Reading mutations in a minibinder against a DUF424 family protein

The target is a DUF424 family protein from Thermogladius: MRVYVKTYNTESGLLVAACDEDVLGLRLVDESRGINFYVDPSFFKGEVLDVDKAVKVLRKASMANIVGNSIVGRAISEGLVREDTVLVVNGVKVAMFVTL
The starting binder, a 93-residue minibinder: EEELEKRFEELFILVFDLVKEVKKAAKKDPEKRRAALADLYDAKDIIKLLKKALKEAKKKGDFEGYDEVNRRLDNFLVMIDLLINQVERELEQ

Co-folded model of the target and the binder:
């Protein structure tokens, strides 16, 4: 599985935006919850990596926004994100994590 | 356009720093935990006010880029909600 990974060097640490290849550019909407999330290529479309390499980048992150069932599922299994904090919109998992 | 991108990066960093401070406060003191969580809700309200101001500005005249700015603010609301949920669930442990 291929994952887009884009990194941002900030004064507060490394910010990583990652998403599965098949969700880039999707608008995830759930009006009943007031959710409107765009998987914006300008934020998410970076280097294309396999999932194993994407996880290695995520482990370096101070903060990450990750979208897609493959990369989010892997982040859960690696202990980066708790499953009960993951948002599911139209069958697509959306998550964030922050490390101290 | 480049100025707009820089403004959103700055906003993202501010939210990021706010979440770090909330998590640090939450570990130290239940009362400070509540205050820090309230700061996240205040940030959410500020984003909502920005969206309202943006909509009013569009009504008064042409506003090129309204859809893009509004879309980014919607994304920030989702990100803030995700972070609030994380803090609340971690505190329940």
């Amino acid at each position: 599985m291929r994952v887009y990974v884009k990194t941002y060097n900030t004064e507060s640490g490394l910010l990583v935006a990652a998403c599965d290849e098949d969700v880039l550019g999707l608008r995830l909407v759930d009006e009943s919850r007031g959710i409107n999330f765009y998987v914006d290529p300008s934020f998410f479309k970076g280097e294309v990596l396999d999932v194993d390499k994407a996880v290695k980048v995520l482990r370096k992150a101070s903060m990450a926004n990750i979208v897609g069932n493959s990369i989010v599922g892997r982040a859960i299994s690696e202990g980066l994100v708790r499953e009960d904090t993951v948002l599911v919109v139209n069958g697509v998992k959306v998550a964030m994590f922050v490390t101290l | 356009e480049e100025e707009l991108e820089k403004r959103f990066e700055e906003l993202f960093i501010l939210v990021f720093d706010l979440v770090k401070e909330v998590k640090k406060a939450a570990k130290k003191d239940p009362e400070k935990r509540r205050a820090a969580l309230a700061d996240l809700y205040d940030a959410k309200d500020i984003i909502k006010l920005l969206k309202k101001a943006l909509k009013e500005a569009k009504k008064k005249g042409d506003f090129e880029g309204y859809d893009e700015v509004n879309r980014r603010l919607d994304n920030f609301l989702v990100m803030i909600d995700l972070l609030i949920n994380q803090v609340e669930r971690e505190l329940e442990q």
Every structure and every binding outcome here is a computational prediction; no laboratory measurement was used.

What happens when the starting binder takes three mutations, V to R at position 19 and K to R at position 20 in its first helix, and R to E at position 71 in its third?

Prediction: predicted binding is weaker, and the starting design remains the best design so far. Binder V19 packs on target V98, and R19 touches V98 and M63. R20 keeps K20's hydrogen bond to the backbone of target S12 but loses the packing on V98 and L100. E71 turns a like-charge clash with target R27 into a salt bridge, yet the set still loses. One likely reason is that a charged R suits apolar V98 less well than V does.

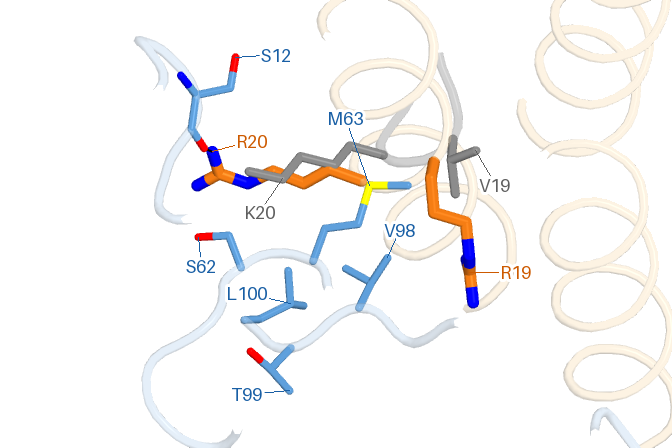
K to R at position 20 and V to R at position 19, with old side chains gray, new ones orange and target residues, including S12, M63, V98 and L100, blue. Throughout, dashed lines are the polar contacts of just the one model drawn; only those that persist from model to model count as bonds in the text.

Now take F to L at position 12 and K to R at position 27 in helix 1, with R to Y at position 71 and N to F at position 75 in helix 3. Does the interface gain?

Prediction: this variant has weaker predicted binding, so nothing is carried forward. L12 keeps target L15 and F43 but loses M63 and M96. R27 packs on L100, and Y71 hydrogen-bonds to R27. N75 had packed on F37 and Y38 and hydrogen-bonded to the backbone of Y38; F75 reaches F43, F44 and N65 instead, and that bond is gone. An apolar F side chain cannot replace it, which may be part of the cost.

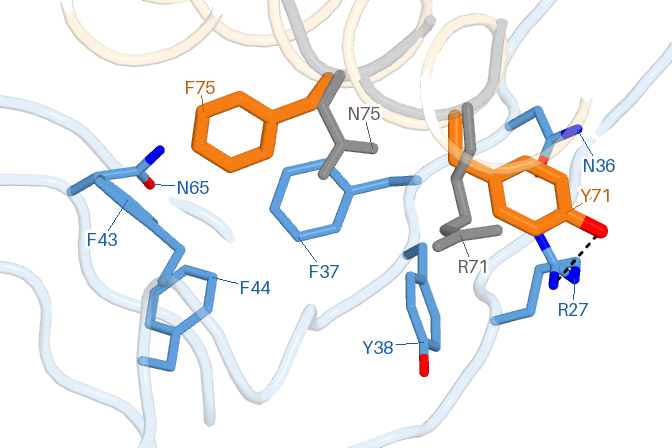
N to F at position 75 and R to Y at position 71, near target R27, F37, Y38, F43 and N65.

Suppose the mutations are K to T at position 20, N to M at position 75 and R to N at position 89, the last near the end of helix 3. How does this variant compare?

Prediction: predicted binding is far weaker, and the best design so far stands. The model finds no reliable placement for this complex, so its new contacts cannot be read. At stake were K20's bond to the S12 backbone, N75's to the Y38 backbone and R89's to the backbone of target D84. M75, being apolar, probably cannot stand in for N75, though three mutations arrive together.

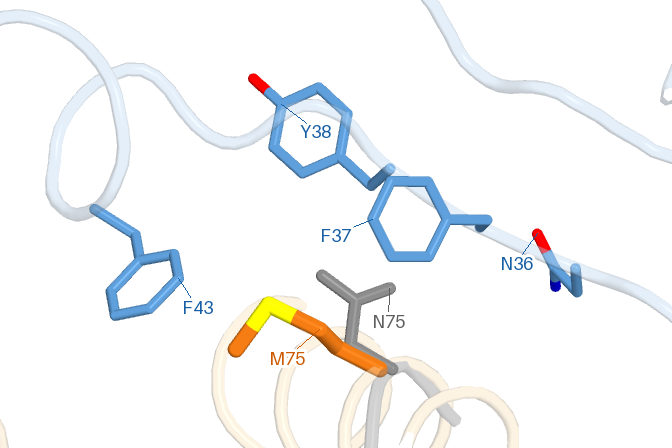
N to M at position 75, near target N36, F37, Y38 and F43.

What if E becomes V at position 5, early in helix 1, and Q becomes N at position 86 in helix 3?

Prediction: there is essentially no change in predicted binding, and the best design so far is kept. E5 only grazes target S42, and V5 has no steady contact. N86 does what Q86 did, packing on T85 and hydrogen-bonding to the backbone of M96. That fits the chemistry, since N and Q carry the same polar amide group.

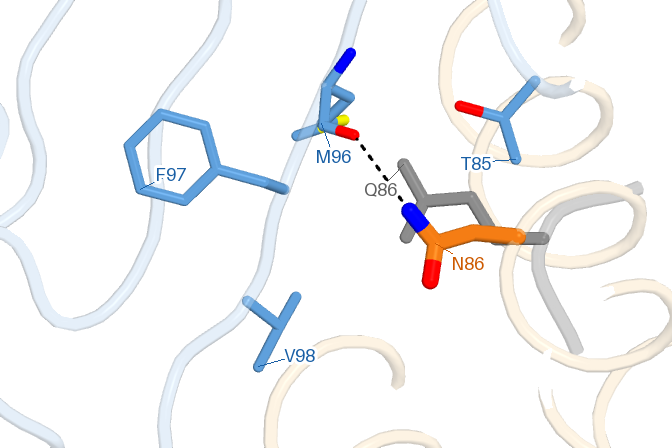
Q to N at position 86, near target T85, M96, F97 and V98.

Consider F to H at position 12 together with R to M at position 71. What should follow?

Prediction: predicted binding is about the same, and neither mutation is kept. H12 has no steady target contact, where F12 packed on L15, F43, M63 and M96. M71 still packs on Y38 but leaves R27, and binder F16 loses V98. The contacts do not explain why so much lost packing costs so little.

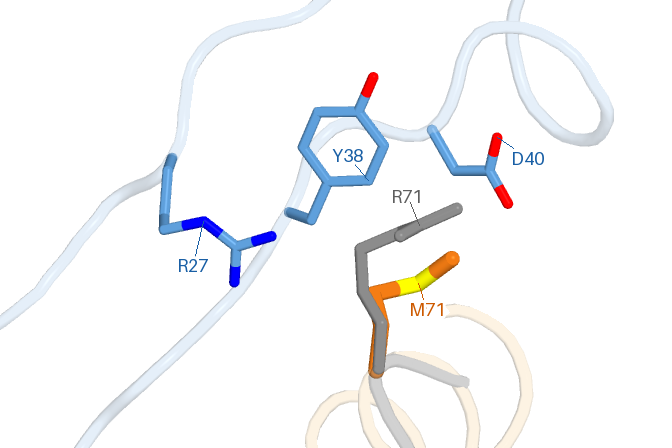
R to M at position 71, near target R27, Y38 and D40.

How does the binder fare with I to Y at position 13 in helix 1, and N to I at position 75, V to E at position 78 and R to S at position 89 in helix 3?

Prediction: far weaker predicted binding, so the best design so far is unchanged. No dependable pose emerges. In the parent, I13 packs on target T10 and V78 on F37, while N75 and R89 hydrogen-bond to the target's backbone. A charged E78 against apolar F37 is a plausible contributor, but the four mutations cannot be separated.

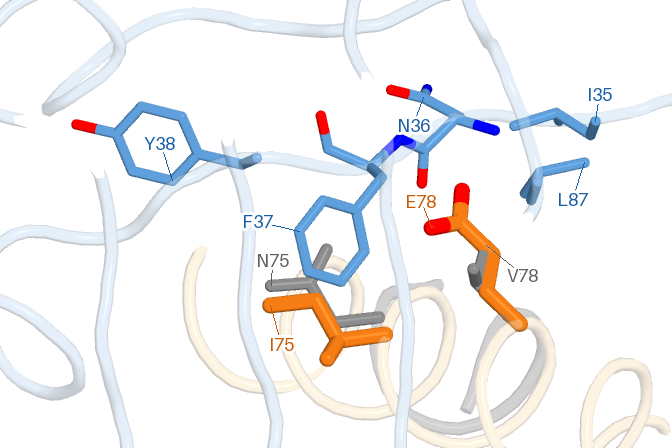
N to I at position 75 and V to E at position 78, laid onto the earlier design's pose near target I35, N36, F37, Y38 and L87.

Can the binder accept F to S at position 16, in the middle of helix 1, along with N to V at position 75?

Prediction: predicted binding is far weaker, and both mutations are dropped. F16 had packed on target S12, S62, M63 and V98, but the model gives no trustworthy arrangement to show what S16 does. V75 has no polar group to restore N75's hydrogen bond to the Y38 backbone, a likely part of the loss. The share due to S16 is unknown.

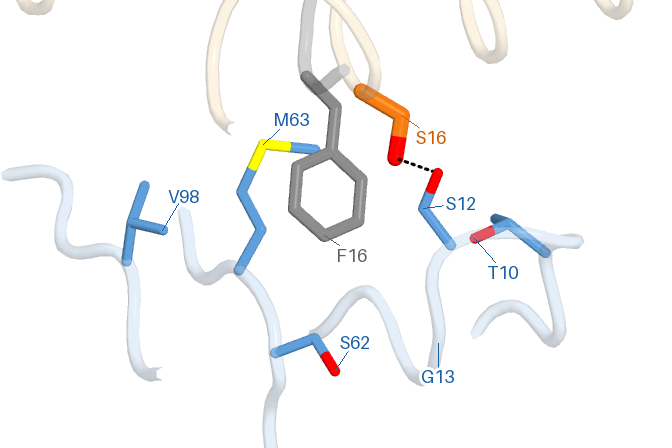
F to S at position 16, near target T10, S12, S62, M63 and V98.

What does K to S at position 27, paired with L to R at position 83 in helix 3, do?

Prediction: the variant shows weaker predicted binding and is set aside. K27 only grazed target L100, and S27 has no steady contact. L83 packed on M96, which R83 meets only at its edge. Nearby, binder M79 loses M96 and F16 loses V98, while K24 gains L100. A charged R is probably a poor partner for apolar M96.

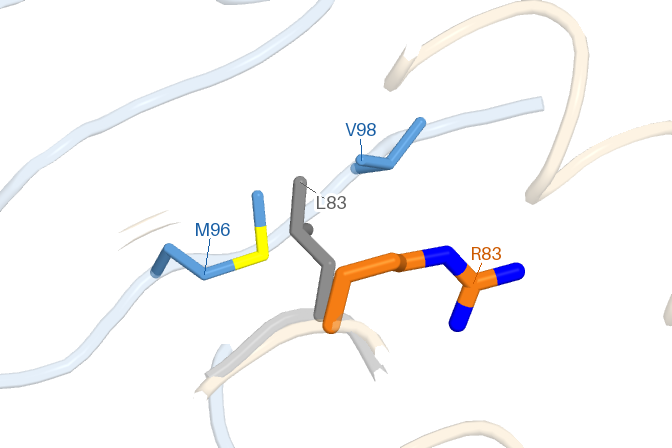
L to R at position 83, near target M96 and V98.

Next, two aromatic residues of helix 1 change at once: F to Y at position 12 and F to N at position 16. Which way does binding go?

Prediction: predicted binding is far stronger, and this variant becomes the best design so far. Y12 gives up L15, M63 and M96 but keeps F43, and it packs on and hydrogen-bonds to target D40. N16 leaves S12, S62, M63 and V98, packs on L15 and hydrogen-bonds to N65. Around them, I13 gains Y8, and K20 gains M63 and a hydrogen bond to S62. The new polar groups probably suit D40 and N65 better than plain F rings, but the two mutations are not separated.

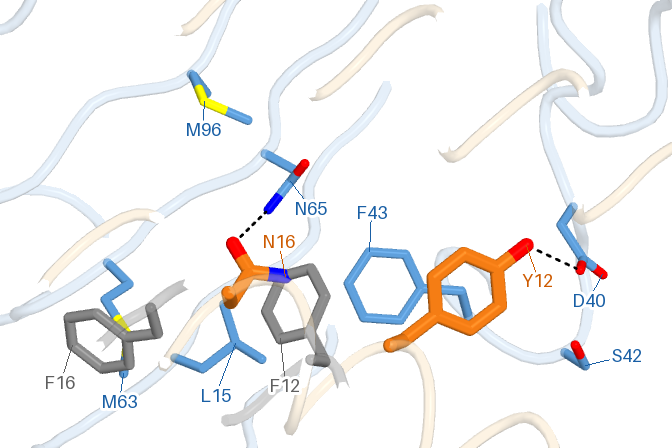
F to N at position 16 and F to Y at position 12, near target L15, D40, F43, M63 and N65.

Starting from Y12 and N16, what do I to V at position 13, L to A at position 83 and Q to I at position 86 bring?

Prediction: predicted binding is stronger again, and all three mutations are carried forward. V13 keeps Y8 and T10 and adds L15. A83 grazes M96 just as L83 did. I86 gives up the hydrogen bond to the M96 backbone but packs on M96 itself as well as T85, a reasonable match between apolar side chains. Elsewhere, N16 gains M63, K23 bonds to the V98 backbone and K24 packs on L100, while R72 loses its bond to S42. No single mutation can take the credit.

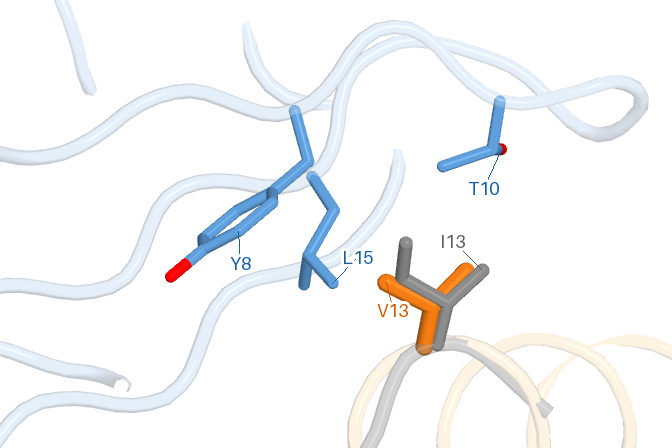
I to V at position 13, near target Y8, T10 and L15.

Would larger apolar contact help, with K to L at position 27 and V to Y at position 78?

Prediction: predicted binding is far weaker, so the best design so far keeps K27 and V78. On contacts alone this is surprising: L27 packs on L100, and Y78 holds F37 while adding L87 and V94. But binder L82 loses V94, N85 loses its packing on T85, and R89 loses a hydrogen bond its backbone made to target R82. The bulk of Y78 may disturb its neighbors, though L27 could also contribute.

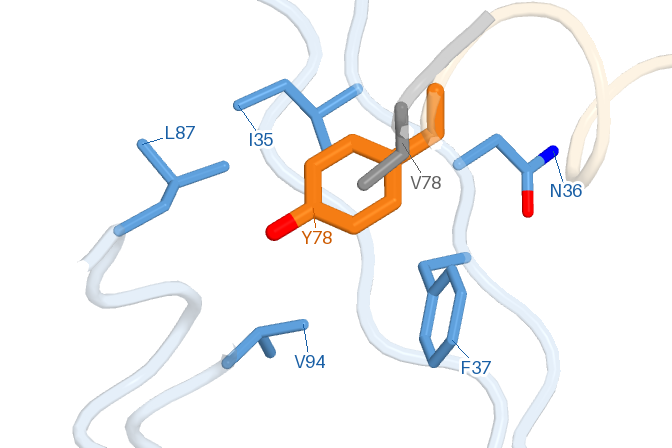
V to Y at position 78, near target I35, N36, F37, L87 and V94.

What about E to L at position 5, V to I at position 78, N to Q at position 85 and I to T at position 86?

Prediction: this one has far weaker predicted binding, and none of it is retained. The complex has no reliable modelled pose. Before the change, N85 packed on target T85 and bonded to its backbone, I86 packed on T85 and M96, and V78 on F37. T86 is smaller and more polar than I86, so it is probably a poorer partner for M96. How much each mutation matters is unresolved.

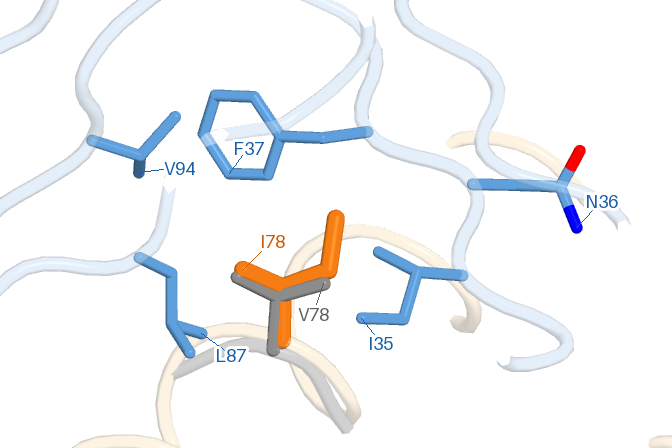
V to I at position 78, laid onto the earlier design's pose near target I35, N36, F37, L87 and V94.

Four mutations in helix 3 come next: R to K at position 71, R to Q at position 72, M to E at position 79 and R to A at position 89. Does the helix still hold?

Prediction: far weaker predicted binding, and the best design so far remains. K71 packs on R27 and Y38, and E79 still touches M96. Q72 loses the salt bridge R72 made with target D40, as expected of an uncharged side chain. A89 only grazes R82, D84 and T85, where R89 had hydrogen bonds. In helix 1, Y12 loses D40 and V19 loses M96.

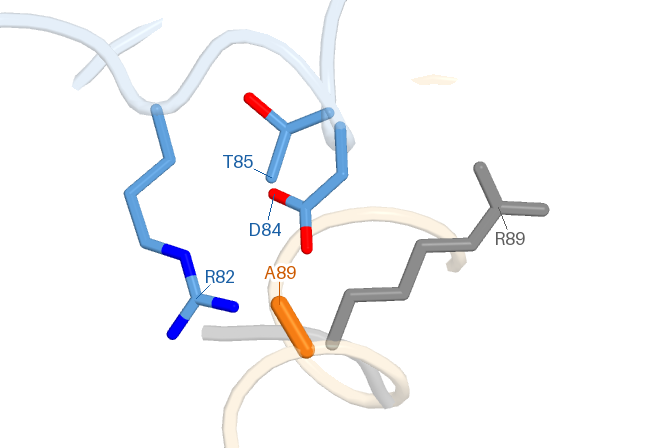
R to A at position 89, near target R82, D84 and T85.

How does the interface respond to E to Y at position 9 and K to G at position 24 in helix 1, plus L to I at position 82 and I to T at position 86 in helix 3?

Prediction: predicted binding is far weaker, and all four are discarded. Y9 still packs on target Y8. I82 keeps L87, V94 and M96 but loses A95, and T86 keeps T85 but loses M96. G24 barely meets L100, probably because it has no side chain to reach with, and K20 and K23 leave L100 too. New contacts from K27, R72 and N85 do not make up the difference.

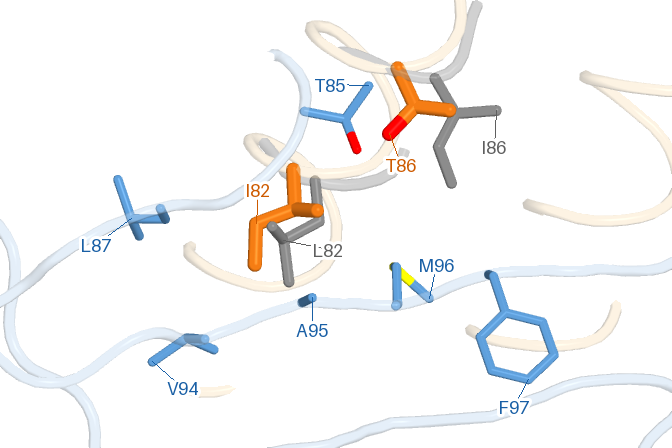
L to I at position 82 and I to T at position 86, near target T85, L87, V94, A95 and M96.

Now try Y to R at position 12, D to E at position 74, V to I at position 78 and M to S at position 79. Some of these swaps look mild; is the result?

Prediction: the variant has far weaker predicted binding, leaving the best design so far in place. The model offers no dependable pose. What was at risk is clear: Y12 on D40 and F43, D74 on N36, V78 on F37 and M79 on M96. Small, polar S79 is probably a weaker partner for M96 than M79, but the blame cannot be divided.

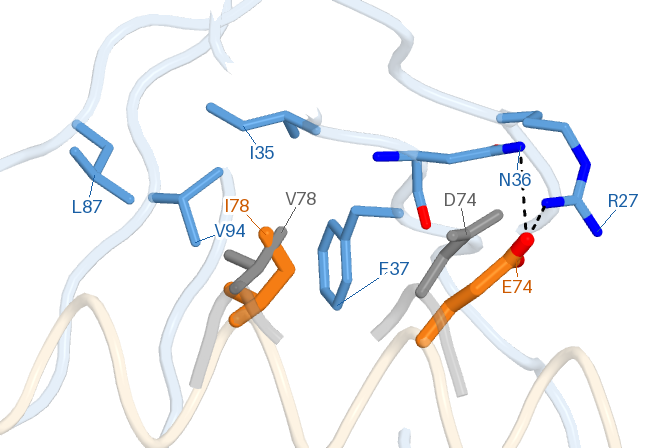
V to I at position 78 and D to E at position 74, near target R27, N36, F37, L87 and V94.

What if E becomes S at position 1, E becomes D at position 5, D becomes I at position 17 and D becomes G at position 45, in helix 2?

Prediction: stronger predicted binding makes this the best design so far, with all four mutations kept. Positions 1 and 45 have no steady target contact before or after. D5 packs on S42, which E5 only grazed. I17 trades D17's hydrogen bond to S12 for packing on T10 and S12, plausibly helped by its larger apolar side chain. E9 gains a hydrogen bond to Y8 and K27 packs on L100, although R71 again sits near like-charged R27. The gain belongs to the group.

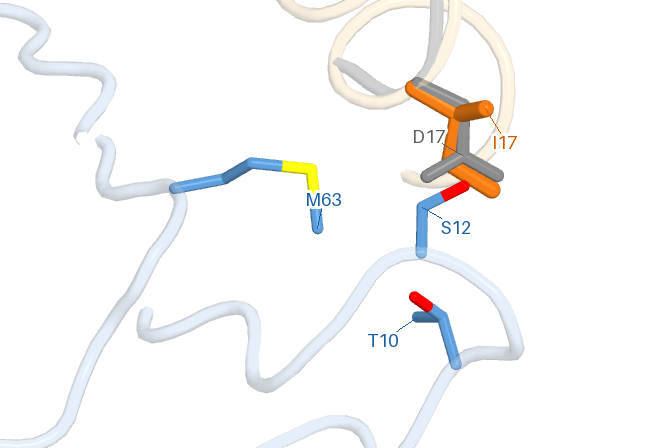
D to I at position 17, near target T10, S12 and M63.

Does the improved design tolerate E to F at position 9, Y to K at position 12, V to T at position 78 and L to F at position 82?

Prediction: predicted binding is far weaker, and the parent is kept. There is no reliable pose to inspect. In the parent, E9 forms a salt bridge with target K6 and a hydrogen bond to Y8, and L82 packs on L87, V94, A95 and M96. Uncharged F9 cannot keep that salt bridge, one likely cost among several.

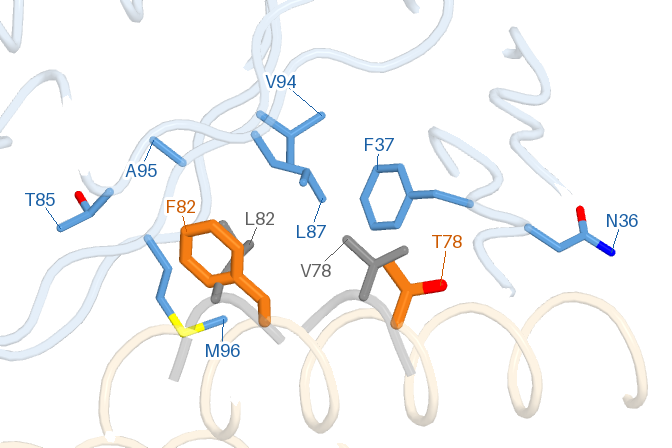
L to F at position 82 and V to T at position 78, near target F37, L87, V94, A95 and M96.

What follows from I to M at position 17, L to V at position 82 and I to W at position 86?

Prediction: the predicted binding is weaker, so the best design so far does not change. M17 holds the same T10 and S12 contacts. W86 keeps T85 and M96 and adds F97 and V98. V82, however, keeps only M96, losing L87, V94 and A95, probably because V is shorter than L. K20 also loses its bond to S62, and K23 its bond to the V98 backbone.

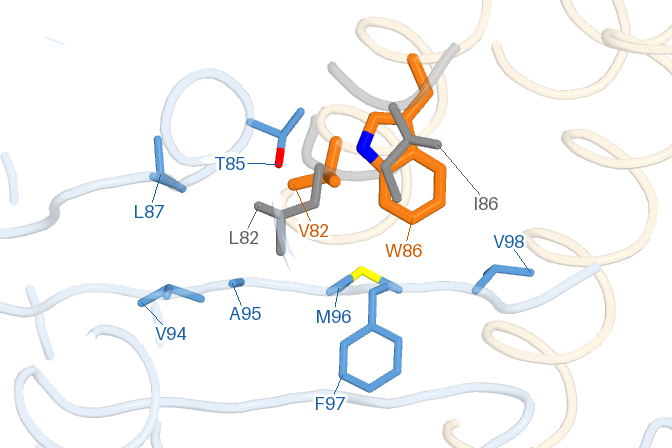
I to W at position 86 and L to V at position 82, near target T85, L87, V94, A95, M96, F97 and V98.

And what of E to F at position 9, N to V at position 75, N to W at position 85 and I to F at position 86?

Prediction: far weaker predicted binding, and none of the four is adopted. Again the modelled complex has no trustworthy pose. The parent's E9 pairs with K6, while N75 and N85 hydrogen-bond to the backbones of Y38 and T85. The apolar replacements at 9 and 75 cannot make those polar contacts, a probable but unseparated cause.

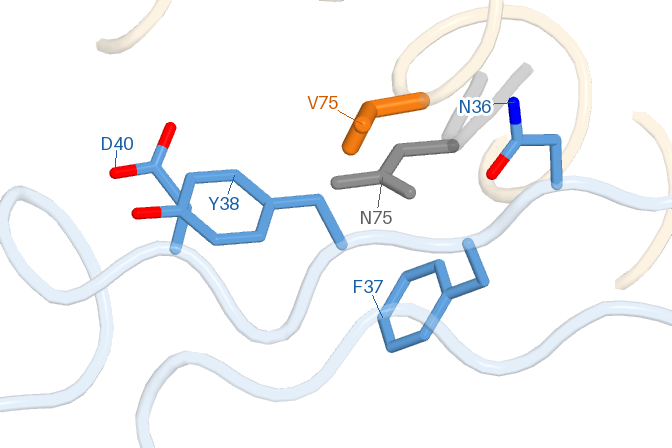
N to V at position 75, near target N36, F37, Y38 and D40.

The best design overall is therefore the one that gained S1, D5, I17 and G45 on top of Y12, V13, N16, A83 and I86. Its predicted binding is far stronger than that of the starting binder.

Final binder: SEELDKRFEELYVLVNILVKEVKKAAKKDPEKRRAALADLYDAKGIIKLLKKALKEAKKKGDFEGYDEVNRRLDNFLVMIDLAINIVERELEQ

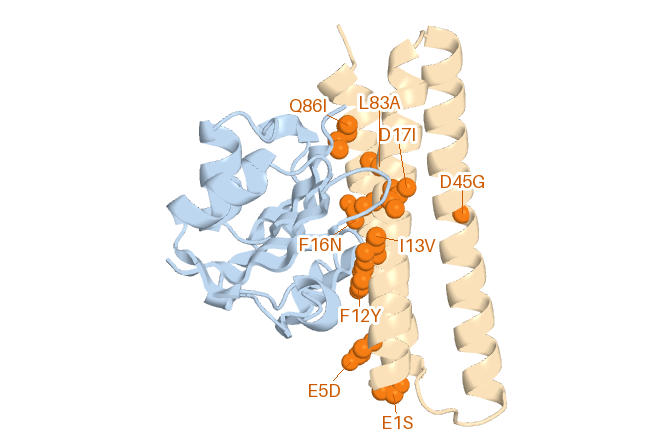
The whole final complex, with the target pale blue, the binder pale orange and the side chains that differ from the start shown as orange spheres.

What does this target want from a binder? On helix 1, the predictions favor Y at 12, beside target D40 and F43, and N at 16, beside L15, M63 and N65, though the two arrived together. They also favor compact apolar residues at 13 and 17, near Y8, T10, L15 and S12, again only as parts of winning groups. E9 suits positively charged K6. Lysines at 20, 23, 24 and 27 reach the S12, S62, V98 and L100 region, and no replacement tried at 20, 24 or 27 came in a winning variant.

On helix 3, the predictions favor a polar N at 75 for the Y38 backbone; F, M, I and V all appeared in losing variants. V78 on F37, L82 on the L87, V94, A95 and M96 patch, and M79 on M96 are best left as they are. An apolar I at 86 suits M96, while T, W and F there came in losing groups. R72 pairs with D40, N85 bonds to the T85 backbone, and R89 anchors near D84 and R82.

What to avoid is charge against F37 or M96, apolar residues at 75, and extra bulk at 78. More contacts alone are not a safe guide, as Y78 and W86 show. Because every variant combined mutations, these are leanings drawn from predictions, not proven rules for single positions.